Q: What surface of the target does this binder cover?

A: A helical patch on a bacterial OsmC family peroxiredoxin, where lysines and arginines surround hydrophobic side chains. The binder is a nanobody that reaches it with all three CDR loops. All structures and binding effects here come from computation rather than experiment.

Q: I have both sequences, numbered sequentially along each chain rather than by an antibody scheme.

Target: MVSIKYKKGENEIYNASGHQLHGSKSAGLTGLNPRELLEASLGLCVSITLSNILERDNIPFEDGELDIKVDASKTEGAGNRFTDFKVDFDFPDLDPKYKKKLKLLIERGCTISNTLKQGAKIELVDSSEGDADING

Starting nanobody: QVQLVESGGGLVQAGGTLKLSCAASGSIFSILEMAWYRQAPGKQRELVASIISPEFIDYADSVKGRFTISKDNAENTLYLRMNSLKPEDTAVYYCKASAMEIFRRKPYWGQGTQVTVSS

Predicted complex (target, then binder):
């Protein structure tokens, strides 16, 4: 579970253990904005999935050898959402056939990728009032 | 959770054919790869064949050209067609599914089906 606490111009983001991450509303600040956090969530999921597969296959890798870039974009006219996520990773020392297998396994195994592709239920709950009906 | 149920084992004469089936149920969308393993009396369990997709299939050297692994995605059923069976193919055959469940790899195994090849 993640908690977001608003502070002037920046947000404090905490996990259940109290570890803090900085969120920003706009580009050029010291924190990540919502687009960048979404990209980071997908990129981290791909990184974890990829490392699990490499370990299964006994393929060694070192710090900095796994380089993953994620770009979220919107097709013109699609409304208020990101429509395309490009995940780019570079493994220059791997067999091309093995890289093809990796891509397939990552696509199957990445929880965040599967969540984005299937969509999810979002429920907004106001715990401050029992019977209040508030229209926006 | 993934549940795996094997069937199709039995007694067959050398040179014969058998087709094993493994029905997968439960959280099947998390499955990365499926495989057949076998264990002969007094030996370690060994990989027979594995499948990620029709393009990515592996066979043990001892069964290449004789065995064919396939998967029916509509029925979530893994198959092993075994041709030209030999007495040394006698073993308990196990279905395995390797799944990714919330950032962790997890193996699931069936209970096995006996294949006995008589000379």
């Amino acid at each position: 579970m993640v908690s977001i606490k608003y502070k002037k111009g920046e947000n404090e983001i905490y996990n259940a253990s109290g570890h803090q991450l900085h969120g920003s509303k706009s580009a050029g600040l010291t924190g990540l904005n919502p687009r960048e956090l979404l990209e980071a969530s997908l990129g981290l999921c791909v990184s974890i999935t990829l490392s699990n597969i490499l370990e299964r296959d006994n393929i060694p890798f070192e710090d900095g050898e796994l380089d993953i870039k994620v770009d979220a974009s919107k097709t013109e006219g699609a409304g208020n959402r990101f429509t395309d996520f490009k995940v780019d990773f570079d493994f220059p020392d791997l067999d091309p056939k093995y890289k093809k297998k990796l891509k397939l396994l990552i696509e199957r195994g990445c929880t965040i990728s599967n969540t984005l592709k299937q969509g999810a239920k979002i429920e907004l709950v106001d715990s401050s009032e029992g019977d209040a009906d508030i229209n926006g | 959770q993934v549940q795996l149920v094997e069937s199709g084992g039995g007694l067959v004469q050398a040179g014969g054919t058998l087709k094993l089936s493994c029905a997968a149920s439960g959280s099947i969308f998390s499955i990365l790869e499926m495989a057949w393993y076998r264990q002969a009396p007094g030996k370690q369990r060994e990989l027979v064949a594995s499948i990620i997709s029709p393009e990515f299939i592996d066979y043990a050297d001892s069964v290449k050209g004789r065995f064919t692994i396939s998967k029916d995605n509509a029925e979530n059923t893994l198959y092993l067609r075994m041709n030209s069976l030999k007495p040394e193919d006698t073993a308990v055959y196990y279905c395995k599914a390797s799944a990714m469940e919330i950032f962790r790899r997890k193996p699931y195994w069936g209970q096995g089906t006996q294949v006995t090849v008589s000379s």

The first round swaps the binder's I to R at position 52, F to D at position 56 and I to Y at position 102. What happens?

A: Predicted affinity decreases, and no reliable pose emerges. In CDR2, I52 lies against the target's K101, L104 and L105, and F56 against its K97, K100 and K101. In CDR3, I102 only grazes target T111. Charged replacements may spoil the CDR2 packing, but no single swap can be blamed.

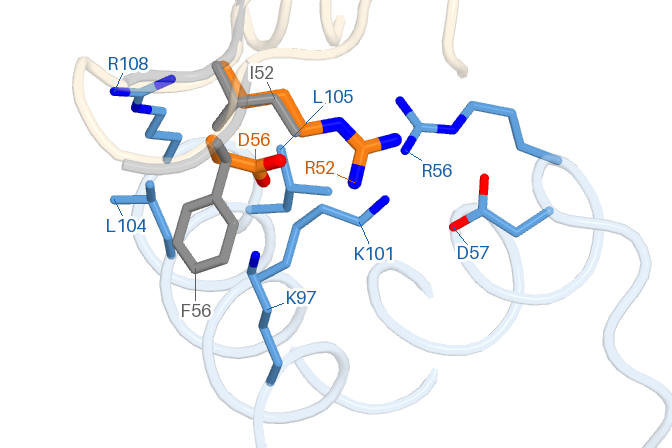
I to R at position 52 and F to D at position 56, overlaid on the earlier pose near target K97, K101, L104 and L105, with old side chains gray, new ones orange and target residues blue. In every panel, a dashed line is a polar contact in that particular model; a bond that most other predictions lack is treated as absent in the text.

Q: What about I to W at position 52, I to N at position 102 and R to Y at position 105?

A: The set is expected to hurt, and the binder's placement becomes uncertain. Tryptophan may be too bulky beside the target's leucines, though the swap also replaces the CDR3 arginine resting on target R56.

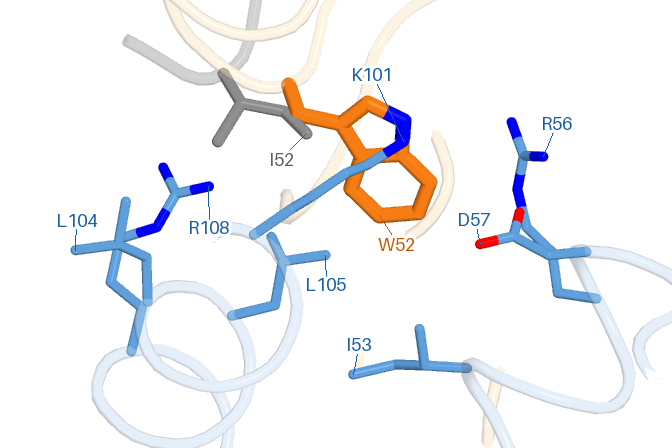
I to W at position 52, with target K101, L104, L105 and R108.

Q: And F to H at position 56 alone?

A: It is computed to be unfavorable, with no dependable pose. The phenyl ring rests on three target lysines, whose stems are hydrocarbon. Histidine, smaller and more polar, probably covers them less well.

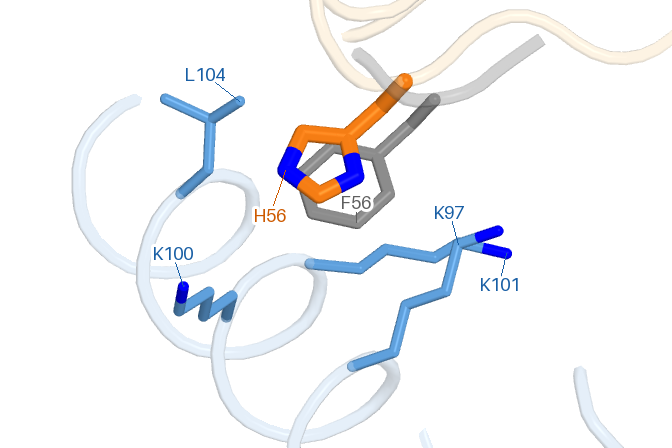
F to H at position 56, with target K97, K100, K101 and L104.

Q: Suppose we swap L to S at position 32, F to A at position 56 and R to Q at position 105.

A: That variant is inferior by the score and lacks a convincing pose. L32, in CDR1, packs against target R108 and forms a backbone hydrogen bond with it. All three swaps shorten a contacting side chain, so lost packing is a plausible cause.

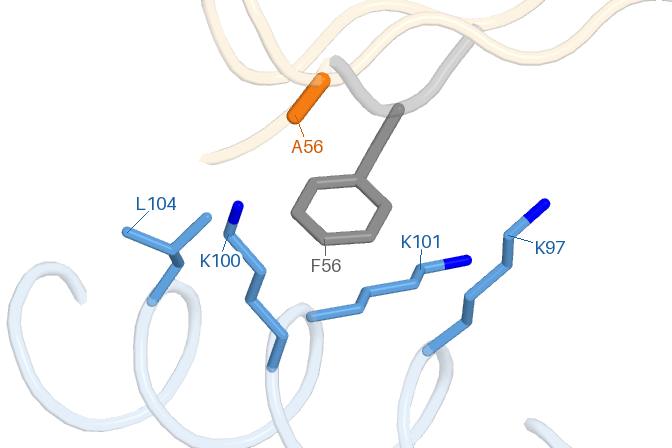
F to A at position 56, with target K97, K100, K101 and L104.

Q: How does I to D at position 52 fare by itself?

A: Predicted affinity decreases, and the pose is unresolved. Although target K101 and R108 are nearby, isoleucine also touches two leucines there, which likely makes a poor setting for a carboxylate.

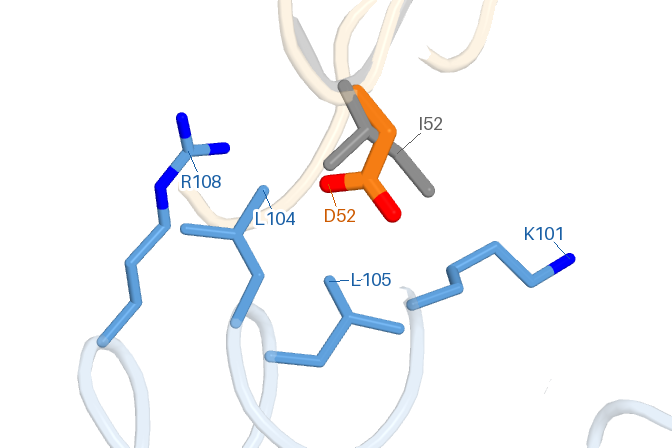
I to D at position 52, overlaid on the earlier pose beside target K101, L104, L105 and R108.

Q: And F to Y at position 56?

A: This is expected to hurt, with no trustworthy placement. Tyrosine keeps the ring that meets the target's lysines and adds only a hydroxyl, so the original contacts offer no clear explanation.

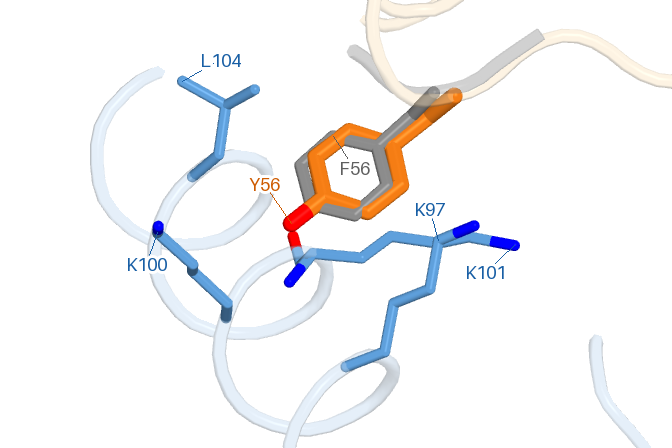
F to Y at position 56, with target K97, K100, K101 and L104.

Q: What does E to S at position 55 do?

A: The swap is computed to be unfavorable, and the pose is uncertain. This CDR2 glutamate forms a salt bridge with target K100, which serine cannot replace. The starting design, still the best design so far, seems to rely on that pairing.

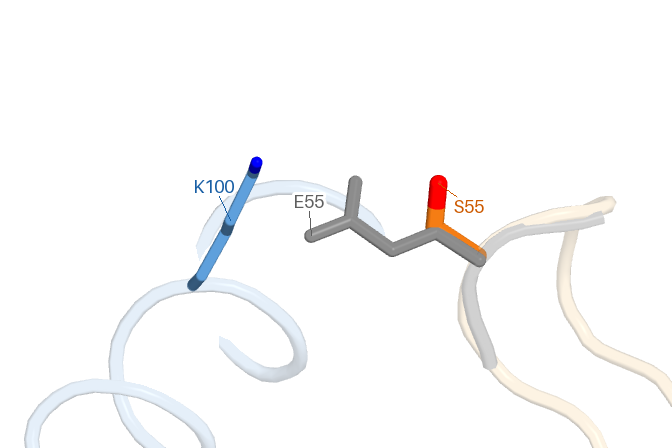
E to S at position 55, overlaid on the earlier pose beside target K100.

Q: How about S to D at position 98?

A: Predicted affinity increases. The CDR3 serine has no persistent target contact, whereas aspartate forms a salt bridge with target R56, already the partner of the binder's E33. The binder's M100 also gains packing against target T49. Pairing with the arginine probably steadies the loop, and D98 is carried forward.

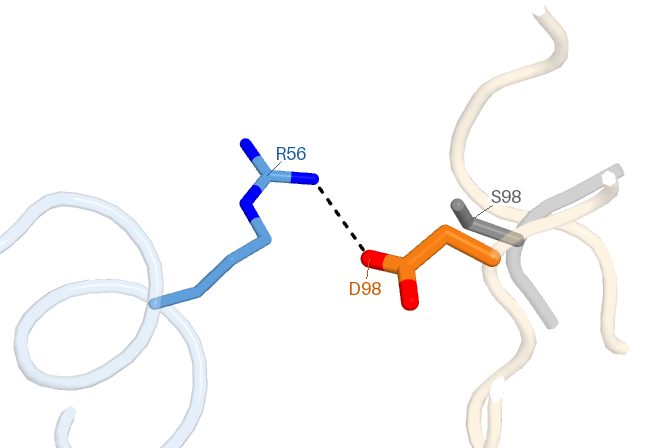
S to D at position 98, with target R56.

Q: With that in place, what about L to I at position 32?

A: It is inferior by the score. Isoleucine keeps both interactions with target R108 and adds packing against target L105, while the binder's F103 gains a backbone hydrogen bond to target N52. These contacts do not explain the decline, and leucine stays.

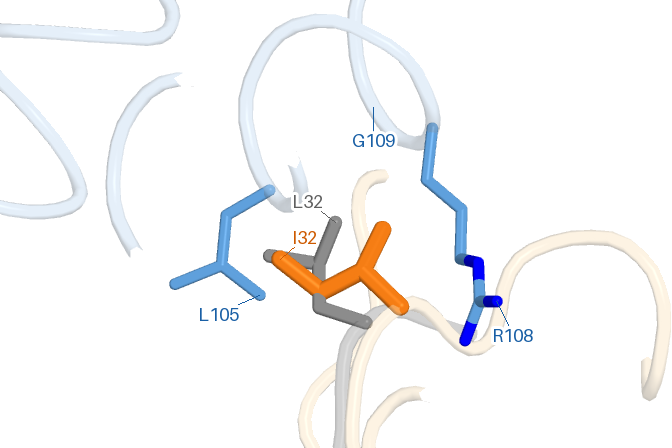
L to I at position 32, with target L105, R108 and G109.

Q: Next come L to K at position 32, I to M at position 52 and F to G at position 103.

A: Predicted affinity decreases sharply, and no credible pose is found. Lysine puts a positive charge near target R108, methionine reshapes a hydrophobic contact, and glycine removes the CDR3 ring covering target C45 and I48. Any of these could contribute.

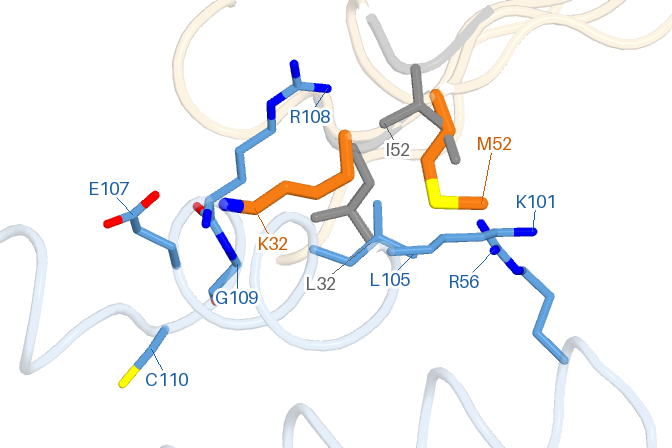
I to M at position 52 and L to K at position 32, overlaid on the earlier pose near target K101, L105 and R108.

Q: And D to E at position 58?

A: Predicted affinity is essentially unchanged. The CDR2 aspartate has no lasting contact, while the longer glutamate reaches target K101 for a salt bridge. Meanwhile the binder's E55 stops packing against target K100, perhaps offsetting the gain. The swap is not kept.

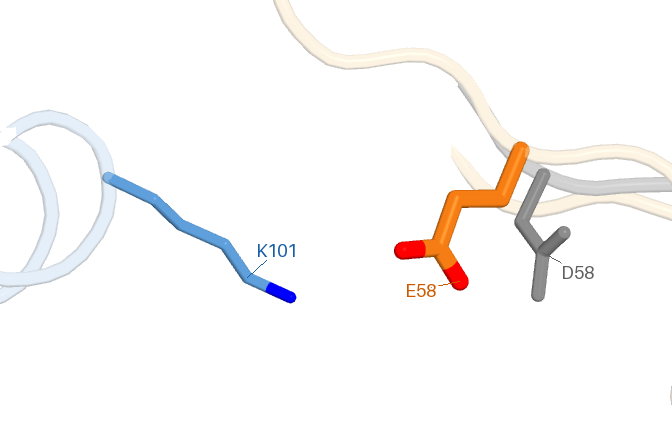
D to E at position 58, with target K101.

Q: What follows from R to L at position 105?

A: It is expected to help. The binder's arginine lies against target N52 and R56, and leucine retains both contacts while adding target I53. Replacing a like charge beside R56 with a hydrophobic group probably suits this spot.

Elsewhere, the binder's E33 gains a salt bridge to target K101, and F103 a backbone hydrogen bond to target N52. Its L32 gains target G109 but loses the hydrogen bond to R108, and its E55 lets go of target K100. This becomes the best design so far.

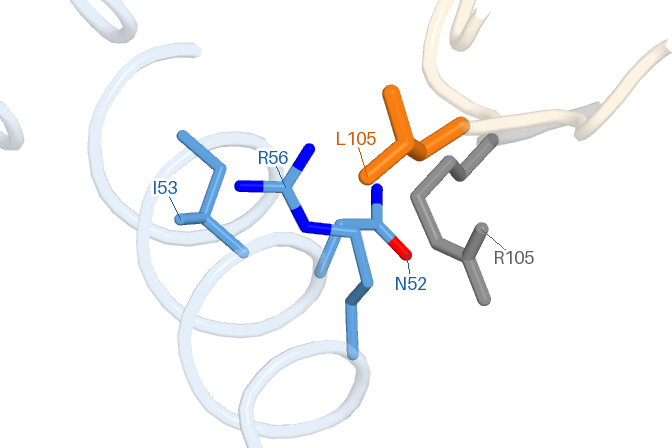
R to L at position 105, with target N52, I53 and R56.

Q: Now take L to I at position 32, S to D at position 53, E to S at position 55 and D to E at position 58.

A: Together they are superior by the score, and all are carried forward. I32 trades target G109 for L105 and restores the backbone hydrogen bond to R108, as the binder's I52 loses its own. Position 53 only brushes target L104 and R108, before and after. E58 bridges target K97 and K101, where aspartate now reaches only K101.

E55 has already lost its partner, so serine may cost little this time. No swap can take sole credit, but three of them fail to help alone in earlier designs, which suggests that context matters.

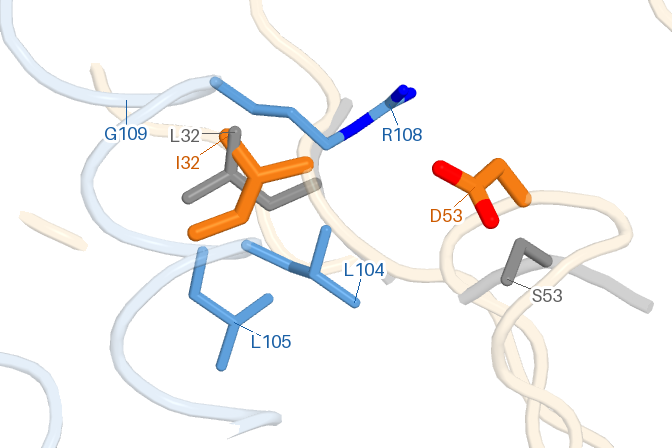
L to I at position 32 and S to D at position 53, with target L104, L105, R108 and G109.

Q: What about F to I at position 56?

A: That is computed to be unfavorable. Phenylalanine now spans target K97, K100, K101 and L104, while isoleucine reaches only K101 and L104. The binder's E58 also loses its salt bridge to K97. Hydrophobicity alone seems insufficient here, so phenylalanine stays.

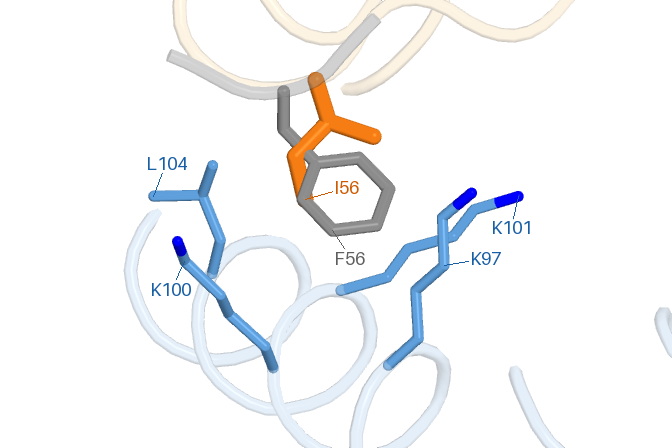
F to I at position 56, with target K97, K100, K101 and L104.

Q: And I to V at position 28, I to V at position 52 and I to N at position 102?

A: Predicted affinity increases, and the swaps are kept. Position 28, in CDR1, has no stable contact either way, and N102 gives up a faint touch on target T111. V52 still packs against target K101 and L105, loses packing with L104 and R108, and regains the backbone hydrogen bond to R108. The binder's F103 loses target I48. Valine may let CDR2 settle better, but the contacts do not single out a cause.

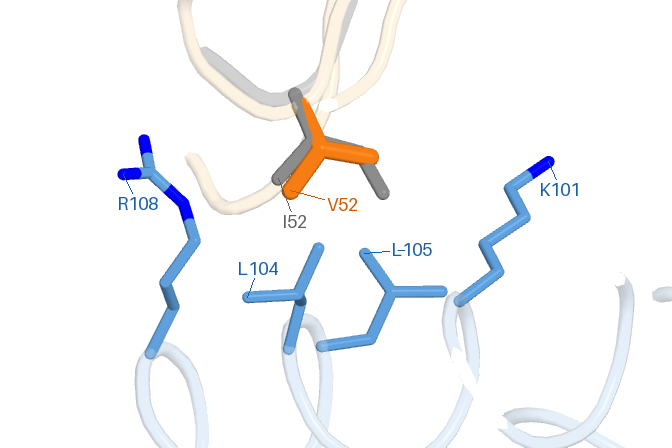
I to V at position 52, with target K101, L104, L105 and R108.

Q: Which design is best overall?

A: The one from that round. It is far superior to the start by the score, though confidence in its predicted interface is only moderate.

Its sequence: QVQLVESGGGLVQAGGTLKLSCAASGSVFSIIEMAWYRQAPGKQRELVASIVDPSFIEYADSVKGRFTISKDNAENTLYLRMNSLKPEDTAVYYCKADAMENFRLKPYWGQGTQVTVSS

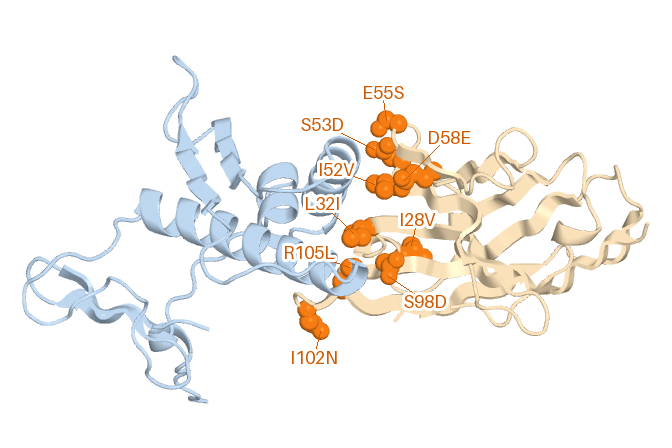
The whole final complex, with the target pale blue, the binder pale orange and side chains that differ from the start as orange spheres.

Q: So what does this target want from a binder?

A: The predictions favor acids facing its positive charges: the binder's E33 with target R56 and K101, D98 with R56, and E58 with K97 and K101. They also favor hydrophobic packing, with phenylalanine at binder position 56 across the lysines, a compact branched residue at 52 and an aliphatic one at 32 near target L105 and R108, and leucine at 105 against target I53. The binder's M100, on target T49 and G109, and F103, on C45 and T111, complete the interface.

They disfavor every tested replacement of the binder's F56, aspartate at its position 52 and, less certainly, bulky residues there. They also argue against arginine beside target R56, and against removing an acid while it still holds a salt bridge.